# A minibinder against O-acetyl-ADP-ribose deacetylase

The starting design is a helical minibinder of 69 residues that rests mainly against surface loops of its target, O-acetyl-ADP-ribose deacetylase.

Target sequence: MTTLRAIQGDITQLNVDAIVNAANSSLLGGSGVNGAIHRAAGPELLQECRALGGCPTGQARLTRGYRLPARYVIHAVGPVWQGGTQDEAKLLASCYRESLALAARQQLASIAFPCISTGIFGYPPEQAVKVSIAAVRHYLRTPCSLREVIFCCFSAGDLALYRTALARPE

Starting design: DSPPERDEIVELLFNFVRREFGIKLSRAKTRAVYEHLQRNGVSPREARRMAVNGDNRGYLEELAEEYAR

A model of the two together, with the target as the first chain:
Amino acid sequence: MTTLRAIQGDITQLNVDAIVNAANSSLLGGSGVNGAIHRAAGPELLQECRALGGCPTGQARLTRGYRLPARYVIHAVGPVWQGGTQDEAKLLASCYRESLALAARQQLASIAFPCISTGIFGYPPEQAVKVSIAAVRHYLRTPCSLREVIFCCFSAGDLALYRTALARPE
Amino acid sequence: DSPPERDEIVELLFNFVRREFGIKLSRAKTRAVYEHLQRNGVSPREARRMAVNGDNRGYLEELAEEYAR
């Protein structure tokens, strides 16, 4: 049985097997949660990311966590929001599915997600929350190694959205 | 931001996107990119740093590609 919960906090401080990074296709860092992850992990993270050579939208890549408490970072590339007609929901759901698959393949017990695509890429948070939770719940219908999935929110507003959506039955 | 400040930031972004990524956005589409950034919490100061210093260049490149379509 896998527990889903939402917290407000600093994802870089979580003692979980993997944290997910809200990356862009270059995998070469940025501001926000992406910048915080790179700063906390140290410079070797960027070196590994460069060797990967990028990642298409809707996909994810696994790296070591380096100086993070987390063992791994999963770099997921969410869509740019352009009104919802460019398959943004499918691409966002794919980020969660691919990240969970990478974690399960590594036999990990815990994973923490940021709010993917709701920063600079502009995905509306109310819609993103629904897509995110649905994708995670769908993946977890098949048994795997994961025992805990955390939605780690930066803001109290995002936390409230996640808590409301998680209270709804599957 | 004021209209003259907005026009200046749009011009900086326009030049940066062409120079650094080779993406030809019209000024109208560049303004749409800047408006996208503003709606999503990027201050005029941050946008200027993106256009001058290359802060968040991977995110800016991806936005520019999407708006160029």

From the binder's helix 2, H36 hydrogen-bonds to the backbone of target I120 and F121, while binder N40 and the nearby loop residue V42 lie against I120. Binder N56, in another loop, bonds to target S31. Helix 4 presents Y59, E62, L63 and E66 to a surface that includes target N24, S25, T57, V80, Q82 and F121.

All structures and outcomes here are model predictions, and experiments might show otherwise. Each trial makes substitutions in the incumbent, the best design so far, and is judged against it.

## 1. H36R

The prediction is that H36R greatly weakens binding. In the incumbent, this helix 2 histidine bonds to the backbone of target I120 and F121; with arginine, the binder cannot be placed reliably. Backbone partners offer little positional freedom, so the longer, charged side chain may be unable to meet them. H36 stays.

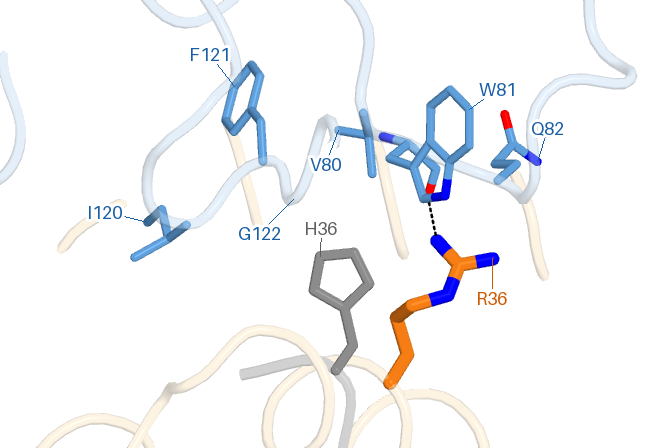
Binder H36R, with the old side chain in gray, the new one in orange, and target residues including I120, F121 and G122 in blue. Dashes in these pictures mark polar contacts in a single prediction; the text counts only contacts that most of the models share.

## 2. E62Q

E62Q pushes predicted binding sharply upward. On helix 4, glutamine keeps the glutamate's hydrogen bonds to target T57 and the S25 backbone, gives up the S25 side-chain bond, and adds one to the G78 backbone. Binder H36 and L63 also gain contact with target F121. An amide can donate hydrogen bonds as well as accept them, which probably suits the backbone groups here better than a carboxylate does. E62Q is carried forward.

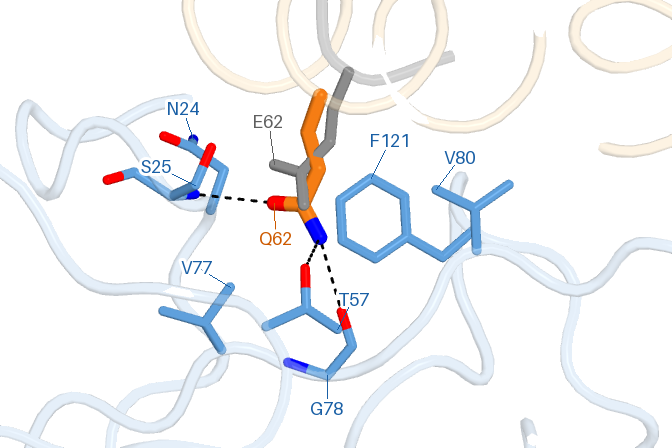
Binder E62Q among target S25, T57, G78 and F121.

## 3. E65R

E65R in the binder is expected to leave affinity for the target about the same. This helix 4 glutamate only grazes target S25, and arginine finds no lasting partner. Although a few contacts shift elsewhere, the position seems too peripheral for a charge reversal to matter. The incumbent keeps E65.

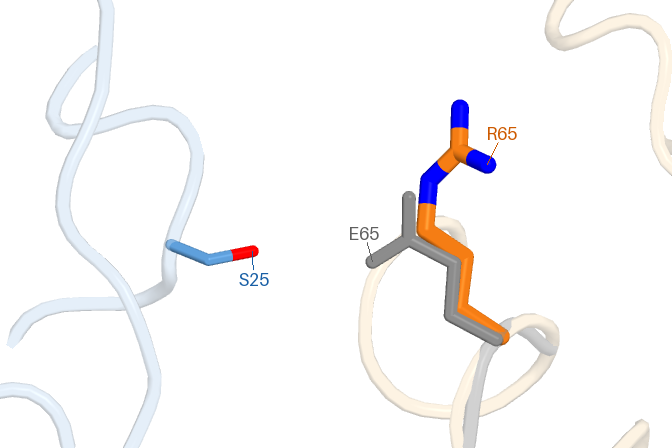
Binder E65R beside target S25.

## 4. Q62F+Y67L

The model indicates that Q62F+Y67L severely weakens the interface. The variant has no dependable placement, so its contacts are unknown. Phenylalanine cannot supply the side-chain hydrogen bonds of binder Q62, and leucine removes the helix 4 ring that rests on target Q82. The trial does not separate these effects, and neither substitution is kept.

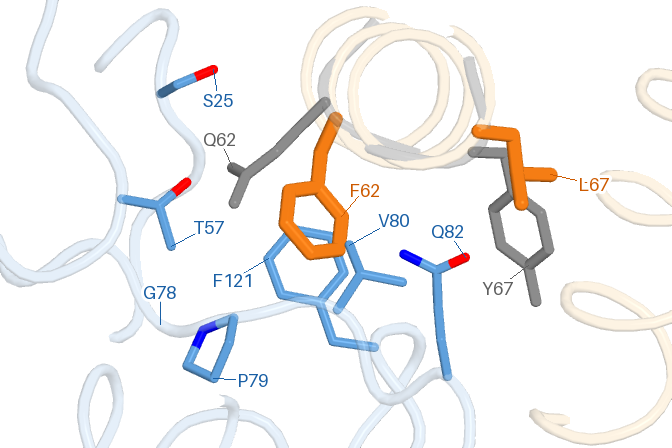
Binder Q62F+Y67L laid onto the incumbent's pose, with target S25, T57, G78 and Q82.

## 5. H36L+Q62F

Following H36L+Q62F, predicted binding is much reduced, and no convincing complex emerges. Binder H36 and Q62 both bond to the target backbone, the former at I120 and F121, the latter at S25 and G78. Nonpolar side chains cannot do this, and either loss could account for the result. The incumbent stands.

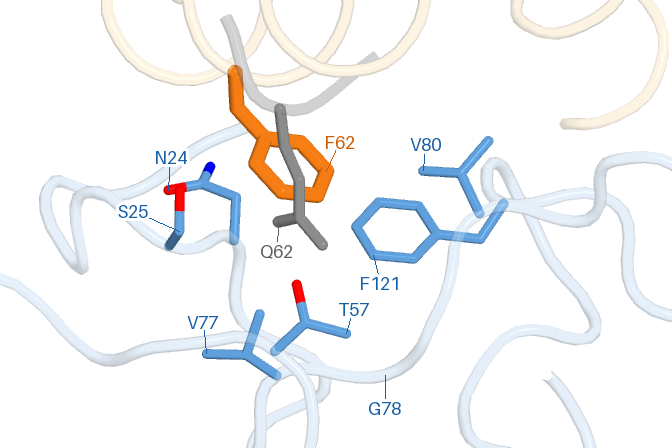
The binder's Q62F substitution among target S25, T57, G78 and F121.

## 6. Q62A

Computed binding by the Q62A variant trails far behind that of the incumbent, and its position on the target is uncertain. Alanine is too small to crowd the site, so the likely cause is the loss of glutamine's packing and its bonds to target S25, T57 and G78. Q62 is retained.

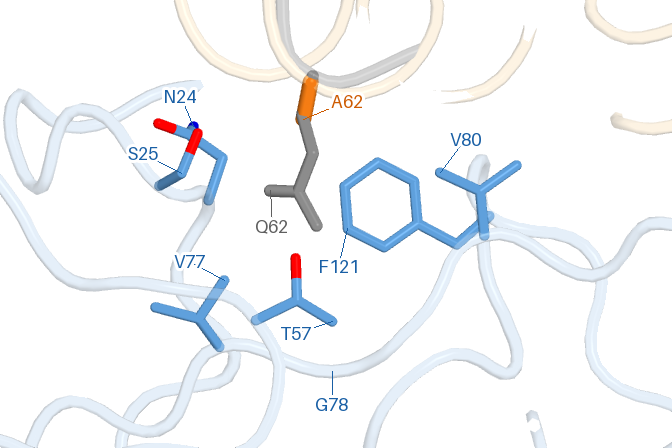
Binder Q62A laid onto the incumbent's pose, near target S25, T57 and G78.

## 7. N40Y

N40Y is predicted to weaken binding greatly. The helix 2 asparagine lies against target I120, whereas tyrosine contacts G122 and bonds to its backbone. Binder Y59 gains a backbone bond to target I120, but binder H36, N56 and Y59 lose theirs to target F121, S31 and A22, respectively. The ring appears to reach its new partner by displacing the wider interface. N40 stays.

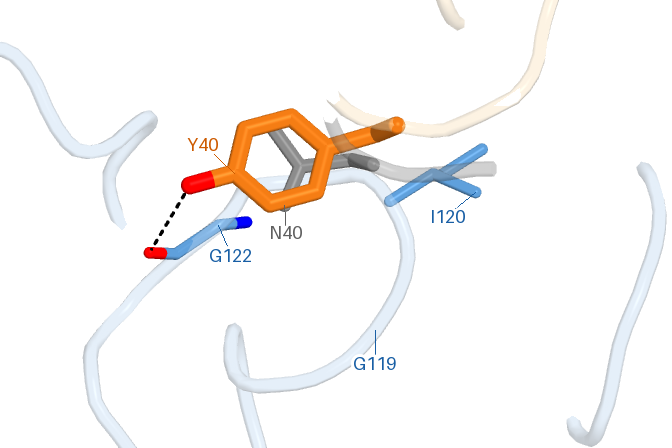
Binder N40Y beside target G119, I120 and G122.

## 8. E66A

E66A moves modelled binding upward. This helix 4 position loses its hydrogen bonds to target T57 and the V80 backbone, yet alanine still touches V80 and bonds to target Q82 through its own backbone. Binder Q62 gains contact with target N24, among other small shifts. Glutamate's bonds may not have repaid the cost of stripping water from its charge. E66A joins E62Q in the incumbent.

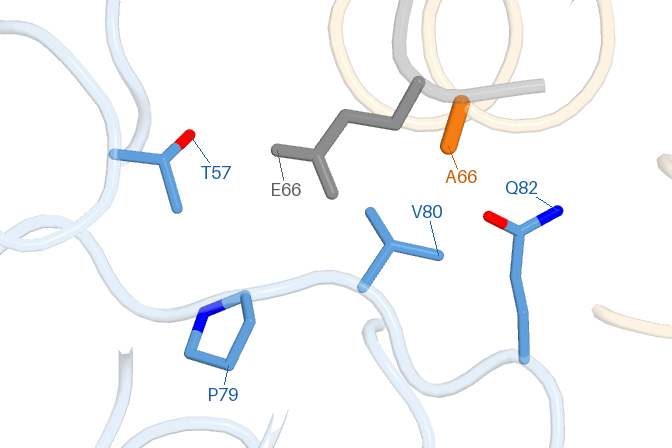
Binder E66A with target T57, V80 and Q82.

## 9. Y67N

Y67N is expected to lower affinity substantially. Near the end of helix 4, tyrosine rests against target Q82, which asparagine scarcely reaches. With no other contact changing, the loss of a broad aromatic surface is the simplest explanation. The incumbent keeps Y67.

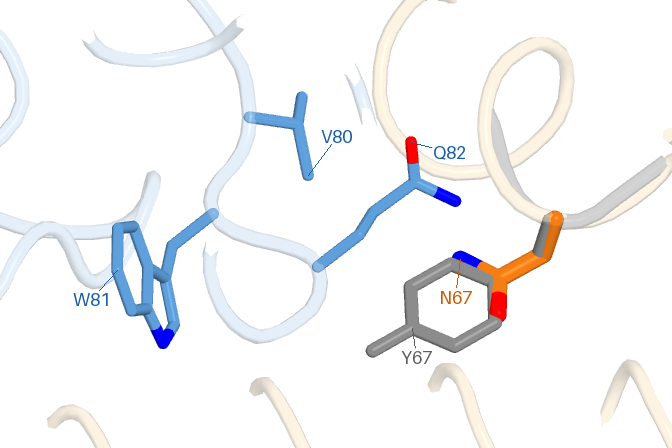
Binder Y67N near target V80, W81 and Q82.

## 10. Y67L

According to the model, Y67L weakens the interface. Leucine only brushes target Q82, and binder Q62 loses contact with target N24. The penalty is smaller than with asparagine, but hydrophobic character alone apparently cannot replace the reach and flat face of tyrosine. The substitution is set aside.

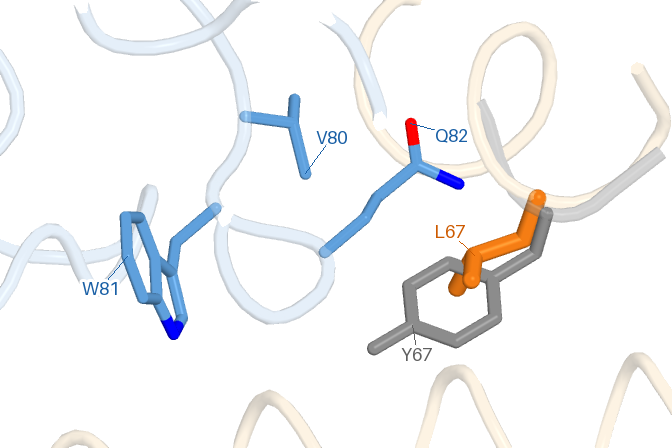
Binder Y67L near target V80, W81 and Q82.

## 11. Y67S

Following Y67S, computed binding is reduced. Serine makes no persistent contact with the target, and binder H36 loses its bond to the target F121 backbone. Binder A66 now lies against target Q82, which may partly offset the missing ring, though the contacts do not clearly explain why serine fares better than asparagine. Y67 remains.

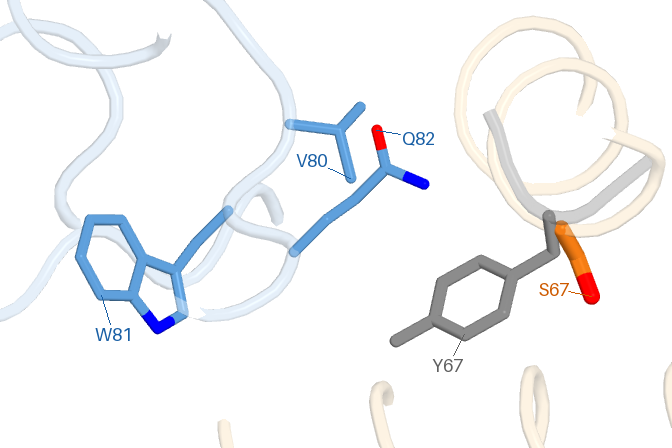
Binder Y67S near target V80, W81 and Q82.

## 12. A66L

Predicted binding by the A66L variant falls far short of the incumbent's. Leucine touches target V80 and Q82 but forfeits alanine's backbone hydrogen bond to Q82. Farther away, binder Y59 switches from target A22 and A23 to I120, and binder H36 loses its bond to target F121. The added bulk probably changes how helix 4 sits. A66 is kept.

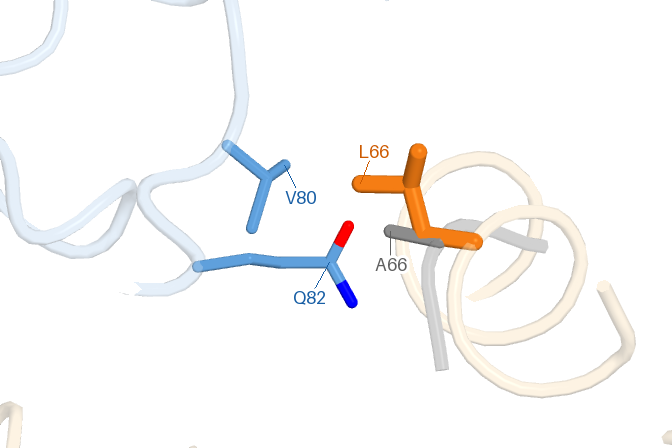
Binder A66L beside target V80 and Q82.

## 13. Q62N+Y67L

The expectation is that Q62N+Y67L weakens binding. Asparagine, one methylene shorter than glutamine, still bonds to target S25 and touches F121 but no longer engages T57 or N24. Leucine again makes only glancing contact with target Q82. Since Y67L alone is also unfavorable, the share due to the shorter amide is unclear. Neither is adopted.

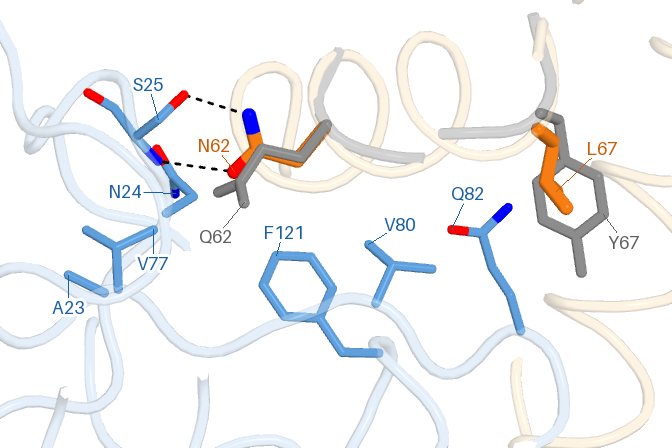
Binder Q62N+Y67L with target N24, S25, Q82 and F121.

## 14. Y59W+Q62F

Y59W+Q62F drives predicted binding steeply downward, leaving no trustworthy arrangement of the complex. On the incumbent's helix 4, Y59 bonds to target N34 and the A22 backbone, and Q62 to target S25 and T57. Larger rings could disrupt both polar sites. Every variant carrying Q62F has fared this way, so tryptophan's own effect is unknown. The incumbent is unchanged.

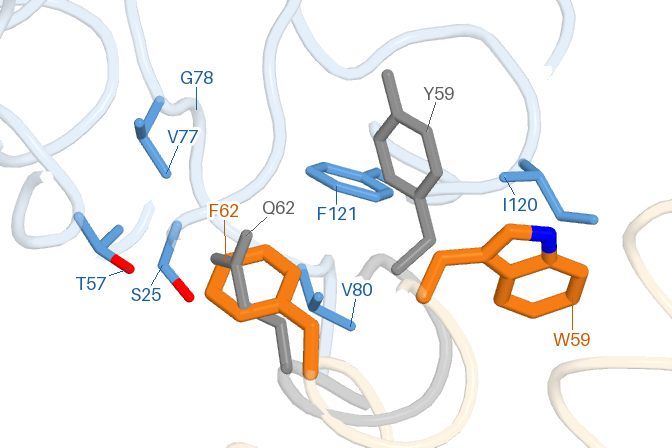
Binder Y59W+Q62F with target S25, T57, I120 and F121.

## 15. N40H

N40H in the binder is expected to lower affinity for the target. Histidine preserves asparagine's contact with target I120 and adds G122, so the contacts alone do not explain the decline. Together with the larger penalty for tyrosine, it suggests that rings fit poorly beside this target loop. N40 is retained.

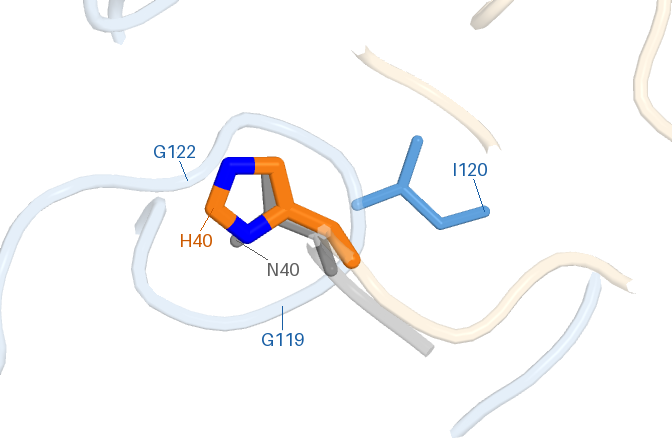
Binder N40H beside target G119, I120 and G122.

## 16. N56D+Q62W

In the model, N56D+Q62W greatly weakens the interface, and the binder's placement is unresolved. Aspartate puts a negative charge where binder N56 bonds to target S31, while tryptophan puts a bulky ring where binder Q62 bonds to target S25 and T57. Either could be responsible, and both are dropped.

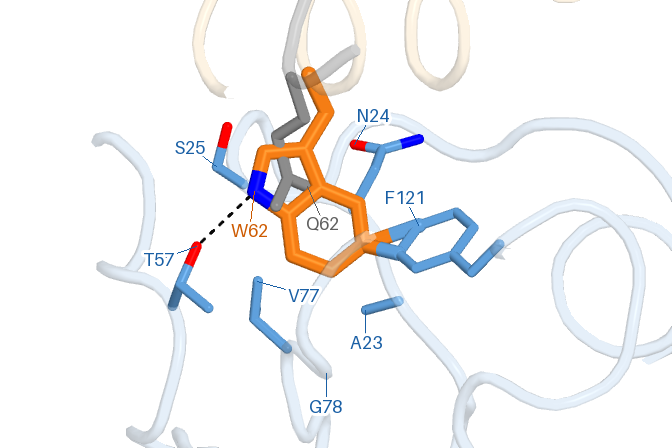
The binder's Q62W substitution among target N24, S25, T57 and F121.

## 17. G58S

Following G58S, predicted binding is strongly reduced. This helix 4 glycine hardly meets target N24 and S26. Serine contacts N24 and hydrogen-bonds to S26, while neighboring binder Y59 loses contact with target A23. These changes do not readily explain so large a penalty, but glycine may permit a close approach or backbone shape that serine hinders. G58 stays.

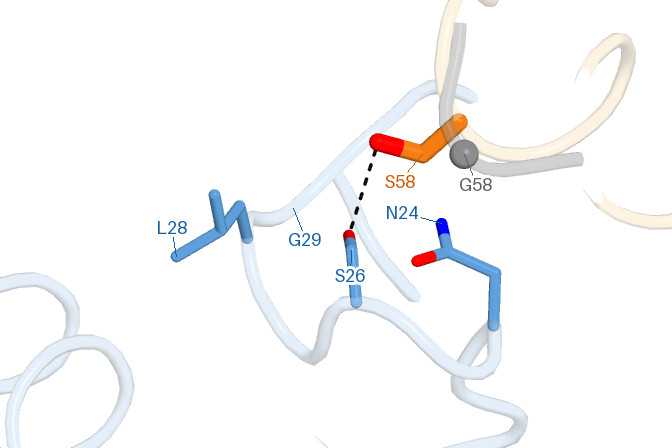
Binder G58S near target N24, S26, L28 and G29.

## 18. Y59F+A66H

Modelled binding by the Y59F+A66H variant lags far behind the incumbent's. Lacking the hydroxyl, phenylalanine loses the bonds to target A22 and N34 and lies against I120 and F121. Histidine touches target V80 and bonds to Q82, but alanine's backbone bond is gone, as is the bond from binder H36 to target F121. Lost polar anchoring and bulk like that of A66L may both contribute. Neither substitution is kept.

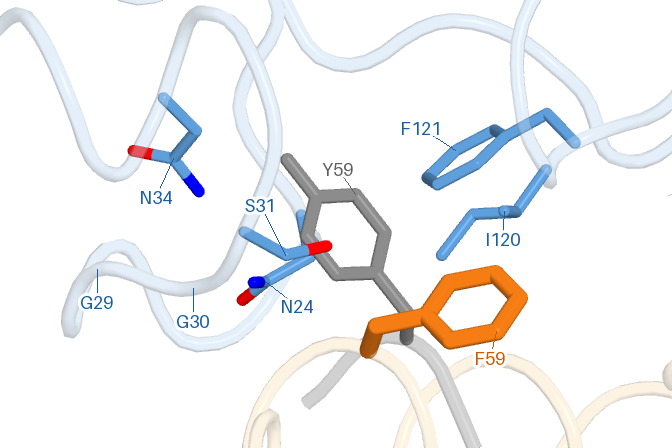
The binder's Y59F substitution with target N24, N34, I120 and F121.

## 19. Y59D+L63I

The prediction is that Y59D+L63I strengthens binding. Aspartate trades tyrosine's bonds to target A22 and N34 for bonds to N24 and S31, including the S31 backbone. Isoleucine, a turn along helix 4, keeps leucine's contacts with target V80 and F121 and adds I120, which binder D59 and L37 also touch. Binder N56 loses its bond to the target S31 side chain, and binder Q62 its packing against target S25. A carboxylate among hydrogen-bond donors and fuller burial of I120 could each help, so neither substitution earns sole credit. Both are carried forward.

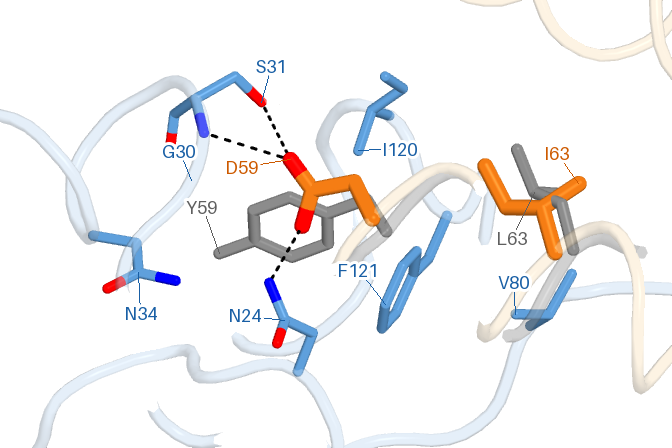
Binder Y59D+L63I with target N24, S31, V80, I120 and F121.

## The resulting design

The best design overall carries Y59D+E62Q+L63I+E66A. It is predicted to bind far better than the start, and its interface is modelled with confidence.

Final sequence: DSPPERDEIVELLFNFVRREFGIKLSRAKTRAVYEHLQRNGVSPREARRMAVNGDNRGDLEQIAEAYAR

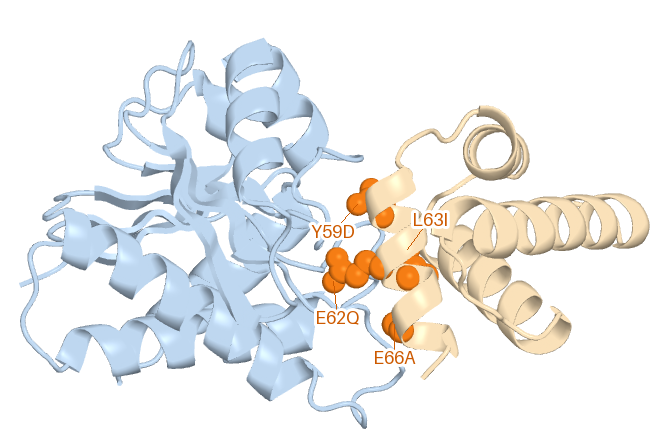
The whole final complex, with the target pale blue, the binder pale orange, and side chains that differ from the start as orange spheres.

## What this target wants from a binder

The predictions favor polar side chains fitted to the target's loops. The clearest case is glutamine at binder position 62, which links target S25, T57 and G78 and far outperforms glutamate or alanine. Binder H36 holds the backbone at target I120, and binder N56 holds it at target S31. Aspartate at binder position 59, bonded to target N24 and S31, is favored together with isoleucine at 63, which covers the target's hydrophobic V80, I120 and F121.

Around these anchors, the favored binder has glycine at 58, alanine at 66, a compact asparagine at 40 and a tyrosine ring at 67 against target Q82. Binder position 65 tolerates either charge.

The predictions argue against arginine at binder position 36, rings at 40, serine at 58, added bulk at 66 and smaller side chains at 67. Aromatic residues at 62 are also suspect, though they appear only in paired substitutions. A new local contact is a poor guide by itself, since several variants gain one while losing backbone hydrogen bonds elsewhere, and are predicted to bind much more weakly.